Target, odorant-binding protein 49 from Bradysia: MKSICFLLSLLLINSPKLVIGDGDDDAASILKKCQIEVDAPDEEVKLIVDKKMPTSRIGFCLLTCLYEHAGIIEDGQFVVENLNKLIGGSDGGSVGGRMAKQFIKEVTKDCKDVRNDDKCYLSRDIVLCAAESISKHASLLKEL

Starting binder, a 64-residue minibinder: DEKLQILIAERYLAKFQKMVLEAELAESGGKNAEEIKKEIKALEERIKELEEKIKELREEIANQ

A model of the two together, with the target as the first chain:
């Protein structure tokens, strides 16, 4: 399940039990806190719950708030080193865990320089870069 | 076009999640297998939806 947590941080998808951080029971409460903080409409919250990309800047503000709670964004900056926090040490034995670890390695290399002065669009740019990194390294995934 | 980029990104991420679940299904052998199969089917449907939306948006852009 830790590979799902990794995917949630990159896909904008929020599972109530696995969103942002290791097994934190506060996933739903963090989403609600972020909704209040950025004044996001319920429609944007529903997109995240349904594992879909935001459709507006406010939706990306909501995603940035989630990334701030996960430590992926700090002080308006992408903290690429913190992507490794999404992998638990116990998942190194499963195929899914090794795939997630390899993906984080590639995203770290490809996306370390992602910056945006508008922190709301910073989360968008992180997700877009991660998706492109996946598409570039698809052959590595096939060899696993 | 930003909307197209977002849809393409969403499709790649869904495909990757499906690959991870397929690997977990093959390794696990039984525990939670039905739940994993259900999630894989939902992702297959989502990927088809995204592919259709991408095709429609590309056609709209081509007709400008």
């Amino acid at each position: 399940m830790k590979s799902i947590c990794f995917l949630l941080s990159l896909l904008l998808i929020n599972s109530p039990k696995l969103v942002i951080g290791d097994g934190d029971d506060d996933a739903a409460s963090i989403l609600k806190k972020c909704q209040i903080e950025v004044d996001a409409p319920d429609e944007e919250v529903k997109l995240i719950v349904d594992k879909k990309m935001p459709t507006s800047r406010i939706g990306f503000c909501l995603l940035t708030c989630l990334y701030e709670h996960a430590g992926i964004i700090e002080d308006g900056q992408f903290v690429v080193e913190n992507l490794n926090k999404l992998i638990g040490g116990s998942d190194g034995g499963s195929v899914g865990g090794r795939m997630a670890k390899q993906f984080i390695k590639e995203v770290t290399k490809d996306c370390k320089d992602v910056r945006n002065d508008d922190k709301c669009y910073l989360s968008r740019d992180i997700v877009l870069c991660a998706a492109e990194s996946i598409s570039k390294h698809a052959s590595l995934l096939k060899e696993l | 076009d930003e909307k197209l980029q977002i849809l393409i990104a969403e499709r790649y991420l869904a495909k990757f999640q499906k690959m991870v679940l397929e690997a977990e299904l093959a390794e696990s052998g039984g525990k939670n297998a039905e739940e994993i199969k259900k999630e894989i089917k939902a992702l297959e449907e989502r990927i088809k939806e995204l592919e259709e939306k991408i095709k429609e948006l590309r056609e709209e852009i081509a007709n400008q």

The binder's first helix lies across a largely helical site. Its middle meets the target's hydrophobic M99, F103, A131, I134 and L141, its beginning lies by target M53, F60 and R124, and its far end reaches target V95. The second helix approaches target K52.

All structures and outcomes here are computed, and none has been checked by experiment. Each variant is built on and compared with the template, the best design so far.

Binder E10 rests against target K52 and M53, and binder F16 against target M99, F103, I134 and L141. If E10Y and F16I were made, would predicted binding suffer?

Result: Yes, severely. No reliable complex emerges, and the starting template stays. Tyrosine removes a charge beside a lysine and isoleucine removes a ring from a hydrophobic patch, so either could be responsible.

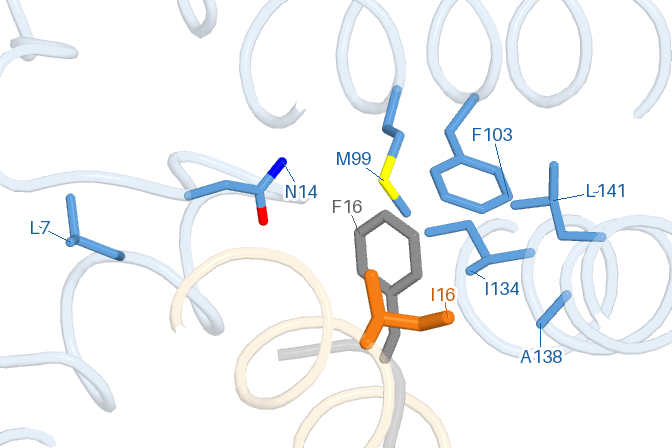
F16I near target M99, F103, I134 and L141, with the old side chain gray, the new one orange and target residues blue. Each close-up shows one of several predicted models, with close polar atoms joined by dashes; the text follows the consensus of the predictions, so the two can differ.

Binder E2 forms a salt bridge with target R124, and binder L13 touches target A131. Where does E2Q with L13P belong: stronger predicted binder, weaker, or no change?

Result: Much weaker, with no dependable placement on the target. Proline lacks the backbone NH that a helix needs, making it the likelier cause, though glutamine also gives up the salt bridge.

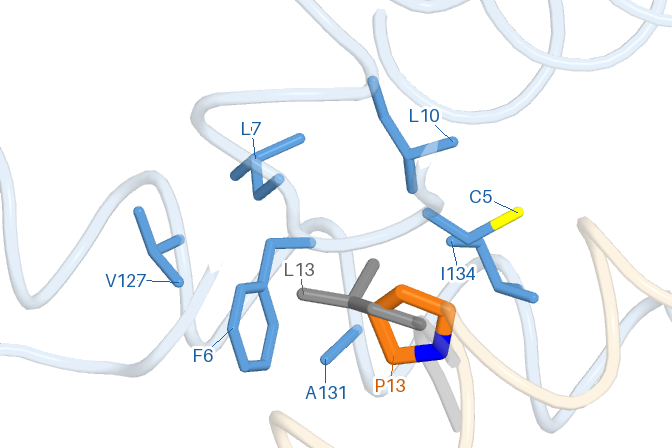
L13P near target V127, A131 and I134.

Binder R46, on the second helix, lies against target K52, bringing two positive charges close. Does R46L strengthen the modelled hold on the target?

Result: No, it gets far weaker, and the binder's position becomes uncertain. Removing a like charge might be expected to help, so the contacts do not explain this loss.

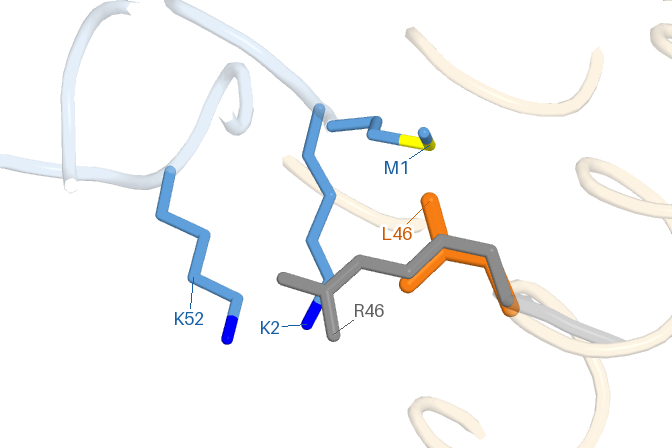
R46L near target M1, K2 and K52.

Binder Y12 leans on target S135, beside the contact between binder L13 and target A131. What do Y12H and L13K together do to predicted affinity?

Result: They reduce it sharply, leaving no trustworthy complex. Lysine probably brings a charge into hydrophobic surroundings, although histidine's share cannot be separated out.

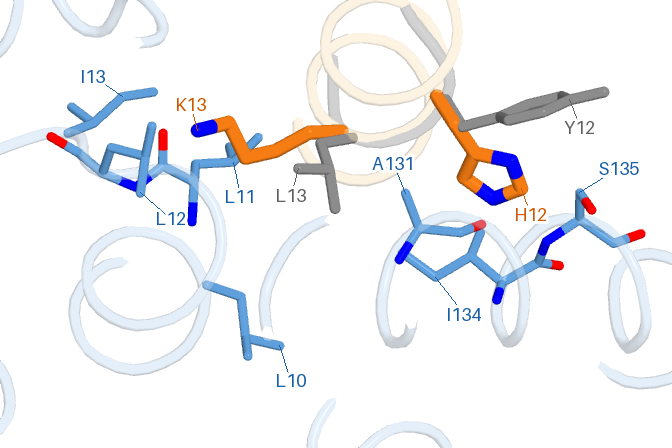
L13K and Y12H, overlaid on the template's pose, near target A131, I134 and S135.

Binder I6 sits against target M53 and F60, while binder A9 only grazes target L128 and A131. Should I worry that I6R with A9R might wreck binding?

Result: Yes, binding is predicted to worsen greatly, and no convincing arrangement is found. Two long, charged side chains plausibly fit poorly on this nonpolar surface, and target R124 may repel them.

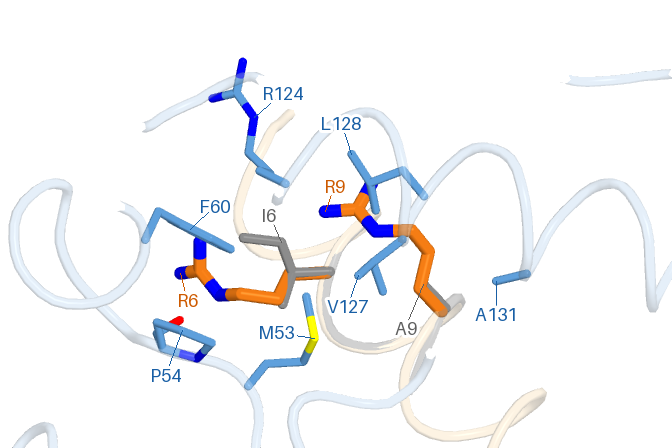
A9R and I6R, overlaid on the template's pose, near target M53, F60, R124 and L128.

Binder A14 has no lasting contact with the target, and binder M19 touches target M99 and L141. Do A14L and M19F leave predicted affinity intact?

Result: Yes, roughly, and the template is unchanged. Binder L14 stays out of contact, while F19 keeps methionine's partners. The binder shifts: its F16 leaves target L141, and its R46 trades target K52 for a hydrogen bond to the K51 backbone. The ring seems tolerated without adding much.

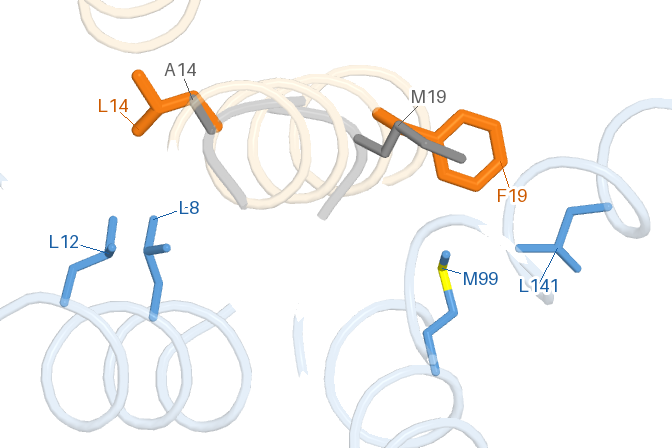
M19F and A14L, with target L8, L12, M99 and L141.

Binder L13 has target A131 as its partner. If L13A were made alone, would predicted binding suffer?

Result: Yes, badly, with no reliable complex. Alanine suits helices well, so the likely problem is the loss of hydrophobic bulk against the target.

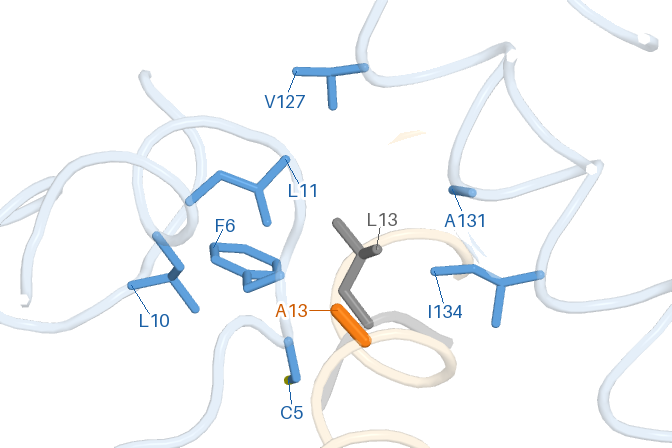
L13A near target V127, A131 and I134.

Take the same leucine, resting on target A131. Which bin fits L13F: stronger predicted binder, weaker, or no change?

Result: Stronger, and this becomes the template. Binder F13 keeps target A131 and also reaches L11, V127, A130 and I134. The small target alanines probably leave a hollow that a ring fills better than leucine. That would also fit the losses in variants carrying alanine, lysine or proline here.

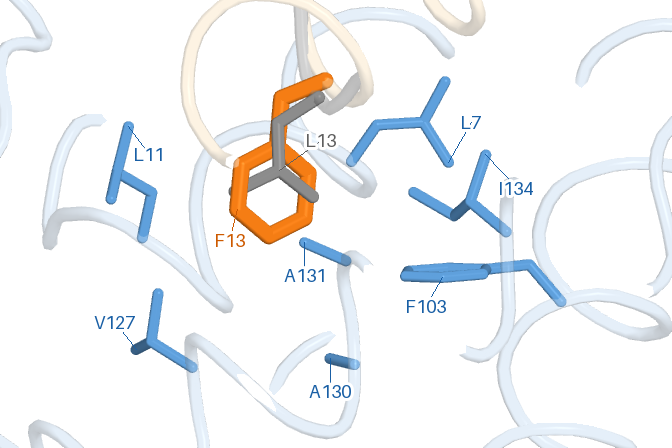
L13F among target L11, V127, A130, A131 and I134.

In this template, binder Y12 contacts target A131 and S135. Does Y12R strengthen the computed grip?

Result: Yes, and R12 joins F13 in the template. Arginine keeps both partners, while binder F13 loses touch with target L11. The contacts do not account for the gain. A flexible, charged side chain may suit this polar edge near target E132, but no salt bridge appears.

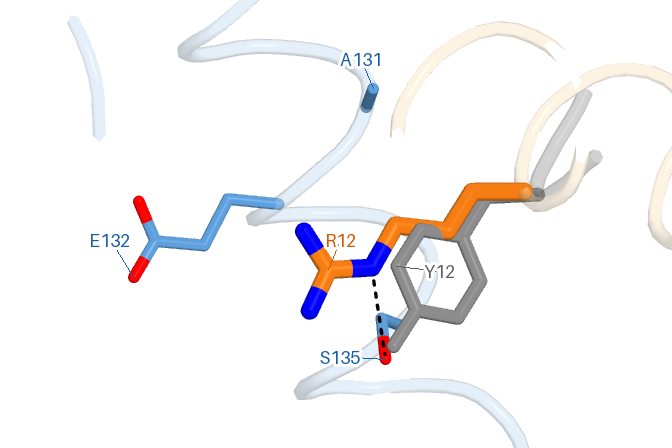
Y12R beside target A131, E132 and S135.

Binder F16 nestles among target M99, F103, I134 and L141. A basic question: what does F16Y do to predicted affinity?

Result: It leaves it about the same, so F16 stays. Tyrosine keeps target I134 and L141, adds L8, and exchanges packing against M99 and F103 for a hydrogen bond to the M99 backbone. Binder Q17 also meets target S9. The gains and losses may simply cancel.

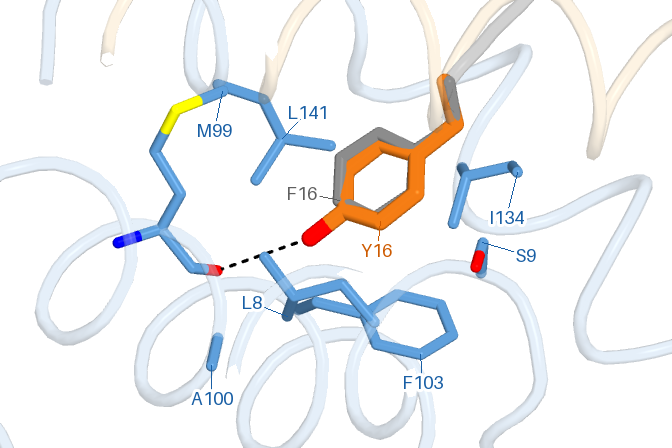
F16Y near target L8, M99, F103, I134 and L141.

With binder F16 still against target M99, F103, I134 and L141, is F16A cause for worry?

Result: Yes, binding is predicted to worsen. Alanine retains only target F103. Binder F13 regains target L11 and binder M19 picks up target A138, but these apparently cannot make up for the missing ring.

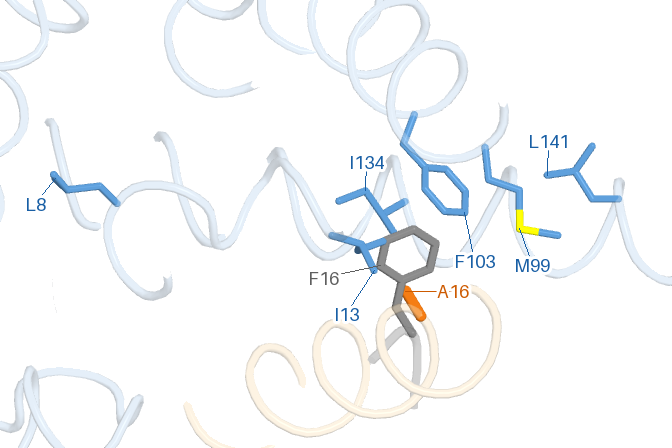
F16A near target M99, F103, I134 and L141.

Binder Q5 just brushes target L128. Does Q5H leave modelled affinity intact?

Result: Yes, it is essentially unchanged, and the mutation is not kept. Histidine settles more fully against target L128, while binder E10 loses contact with target K52. Closer packing here seems insufficient for a net gain.

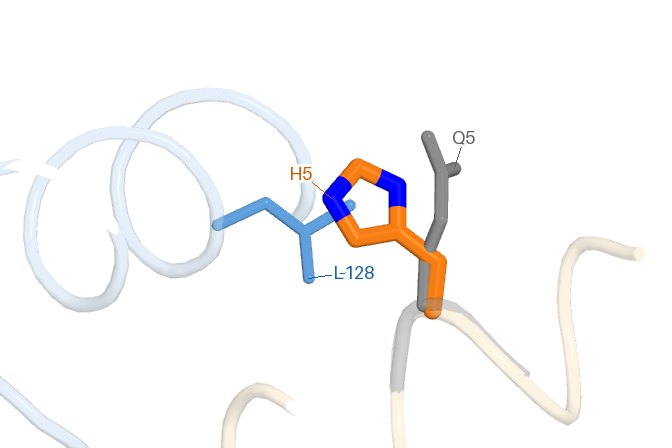
Q5H beside target L128.

Binder E10 lies against target K52 and M53 and, in this template, hydrogen-bonds to the M53 backbone. If E10Y were made by itself, would predicted binding suffer?

Result: Yes, greatly. Tyrosine touches target M53 and V127 and hydrogen-bonds to the P54 backbone, but the binder moves. Its I6 loses target M53 and its M19 loses target L141, while its F13 gains target L12. The bulky ring probably pushes the helix out of place, and could explain the earlier loss with E10Y and F16I without implicating isoleucine.

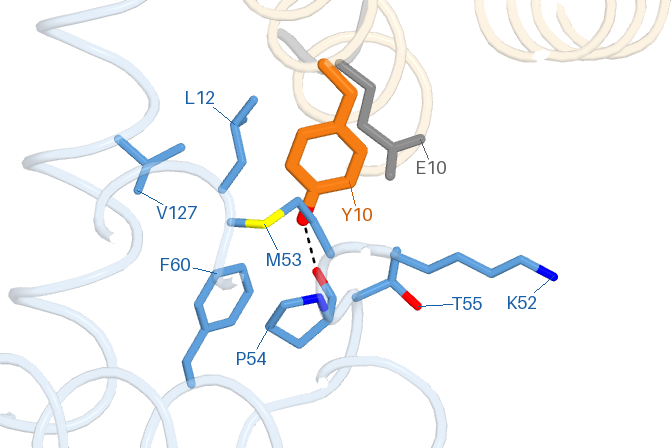
E10Y near target K52, M53, P54 and V127.

Binder Q17 touches target C5 and hydrogen-bonds to its backbone, and binder E24 skims target V95 and G96. Is Q17M with E24V predicted to be stronger, weaker, or no different?

Result: Much weaker, with no dependable docking. Methionine cannot make glutamine's hydrogen bond, and valine is less favorable in a helix than glutamate. Either may contribute.

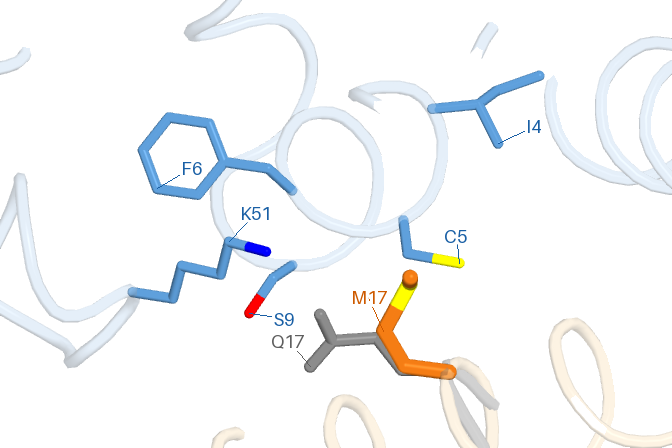
Q17M, overlaid on the template's pose, near target I4, C5, F6 and S9.

Binder E2 still has its salt bridge to target R124, and binder Q5 its faint contact with target L128. Do E2M and Q5R strengthen the predicted hold?

Result: Yes, and both enter the template. Methionine lies against target R124 without a salt bridge, and arginine rests on target L128. Their long side chains may cover this end of the site better, but neither can be credited separately. The salt bridge appears dispensable, at least in this pairing.

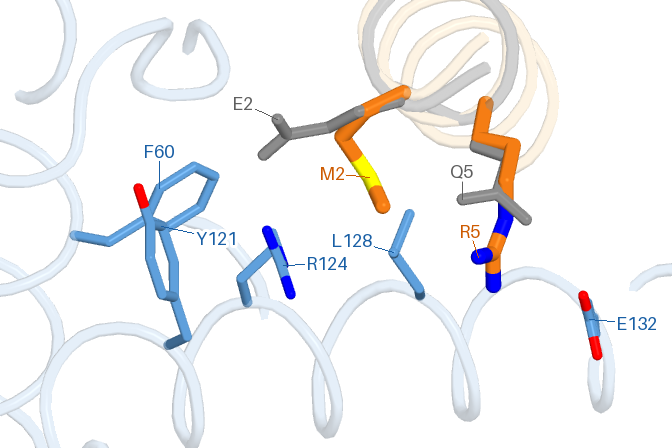
E2M and Q5R near target F60, R124, L128 and E132.

Binder E10 now touches target K52 and M53, while binder Q17 has no persistent partner. What do E10D and Q17D do to expected affinity?

Result: They leave it roughly alone, and neither is kept. Binder D10 gives up target K52 but touches M53 and hydrogen-bonds to its backbone. Binder D17 meets target F6, and binder F13 gains target M53. A shorter acid seems to fit at position 10 where tyrosine does not, though the two mutations could offset each other.

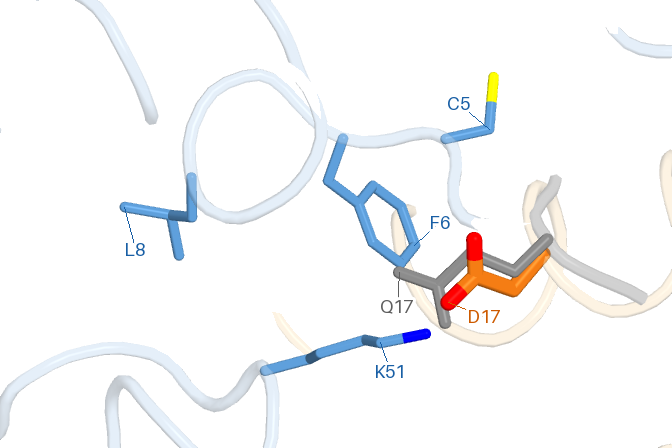
Q17D near target C5, F6, L8 and K51.

The best design carries E2M, Q5R, Y12R and L13F. It is predicted to bind far better than the starting binder, with a confidently modelled interface.

Final binder: DMKLRILIAERRFAKFQKMVLEAELAESGGKNAEEIKKEIKALEERIKELEEKIKELREEIANQ

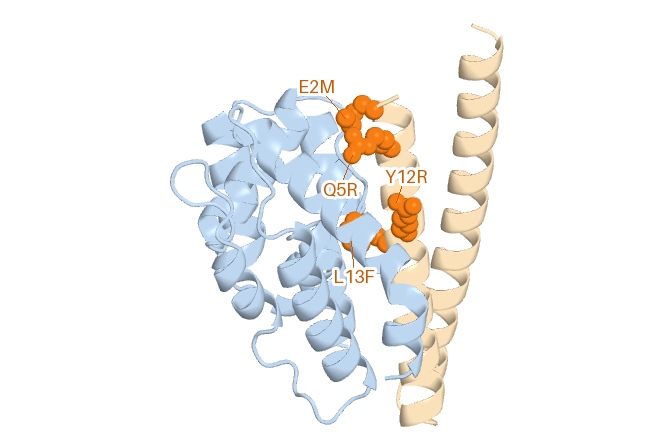
The final complex, with the target pale blue, the binder pale orange and side chains that differ from the start as orange spheres.

The predictions favor a hydrophobic core on the binder's first helix. Position 13 does best with phenylalanine, against target V127, A130, A131 and I134. Position 16 favors phenylalanine or tyrosine at the target patch formed by M99, F103, I134 and L141. Binder I6 covers target M53 and F60, and binder M19 and V20 cover target M99. Binder A23, E24 and E27 meet target V95 and G96, with E27 hydrogen-bonding to the V95 backbone.

Around that core, the predictions favor long, flexible side chains: arginine at 12 beside target S135, and methionine at 2 together with arginine at 5, against target R124 and L128. They also favor keeping an acid at binder position 10 and arginine at 46, both near target K52.

The single mutations to avoid are alanine at 13 or 16, tyrosine at 10 and leucine at 46. Proline or lysine at 13, arginines at 6 and 9, and Q17M with E24V also look unfavorable, though their predicted losses come only from paired mutations.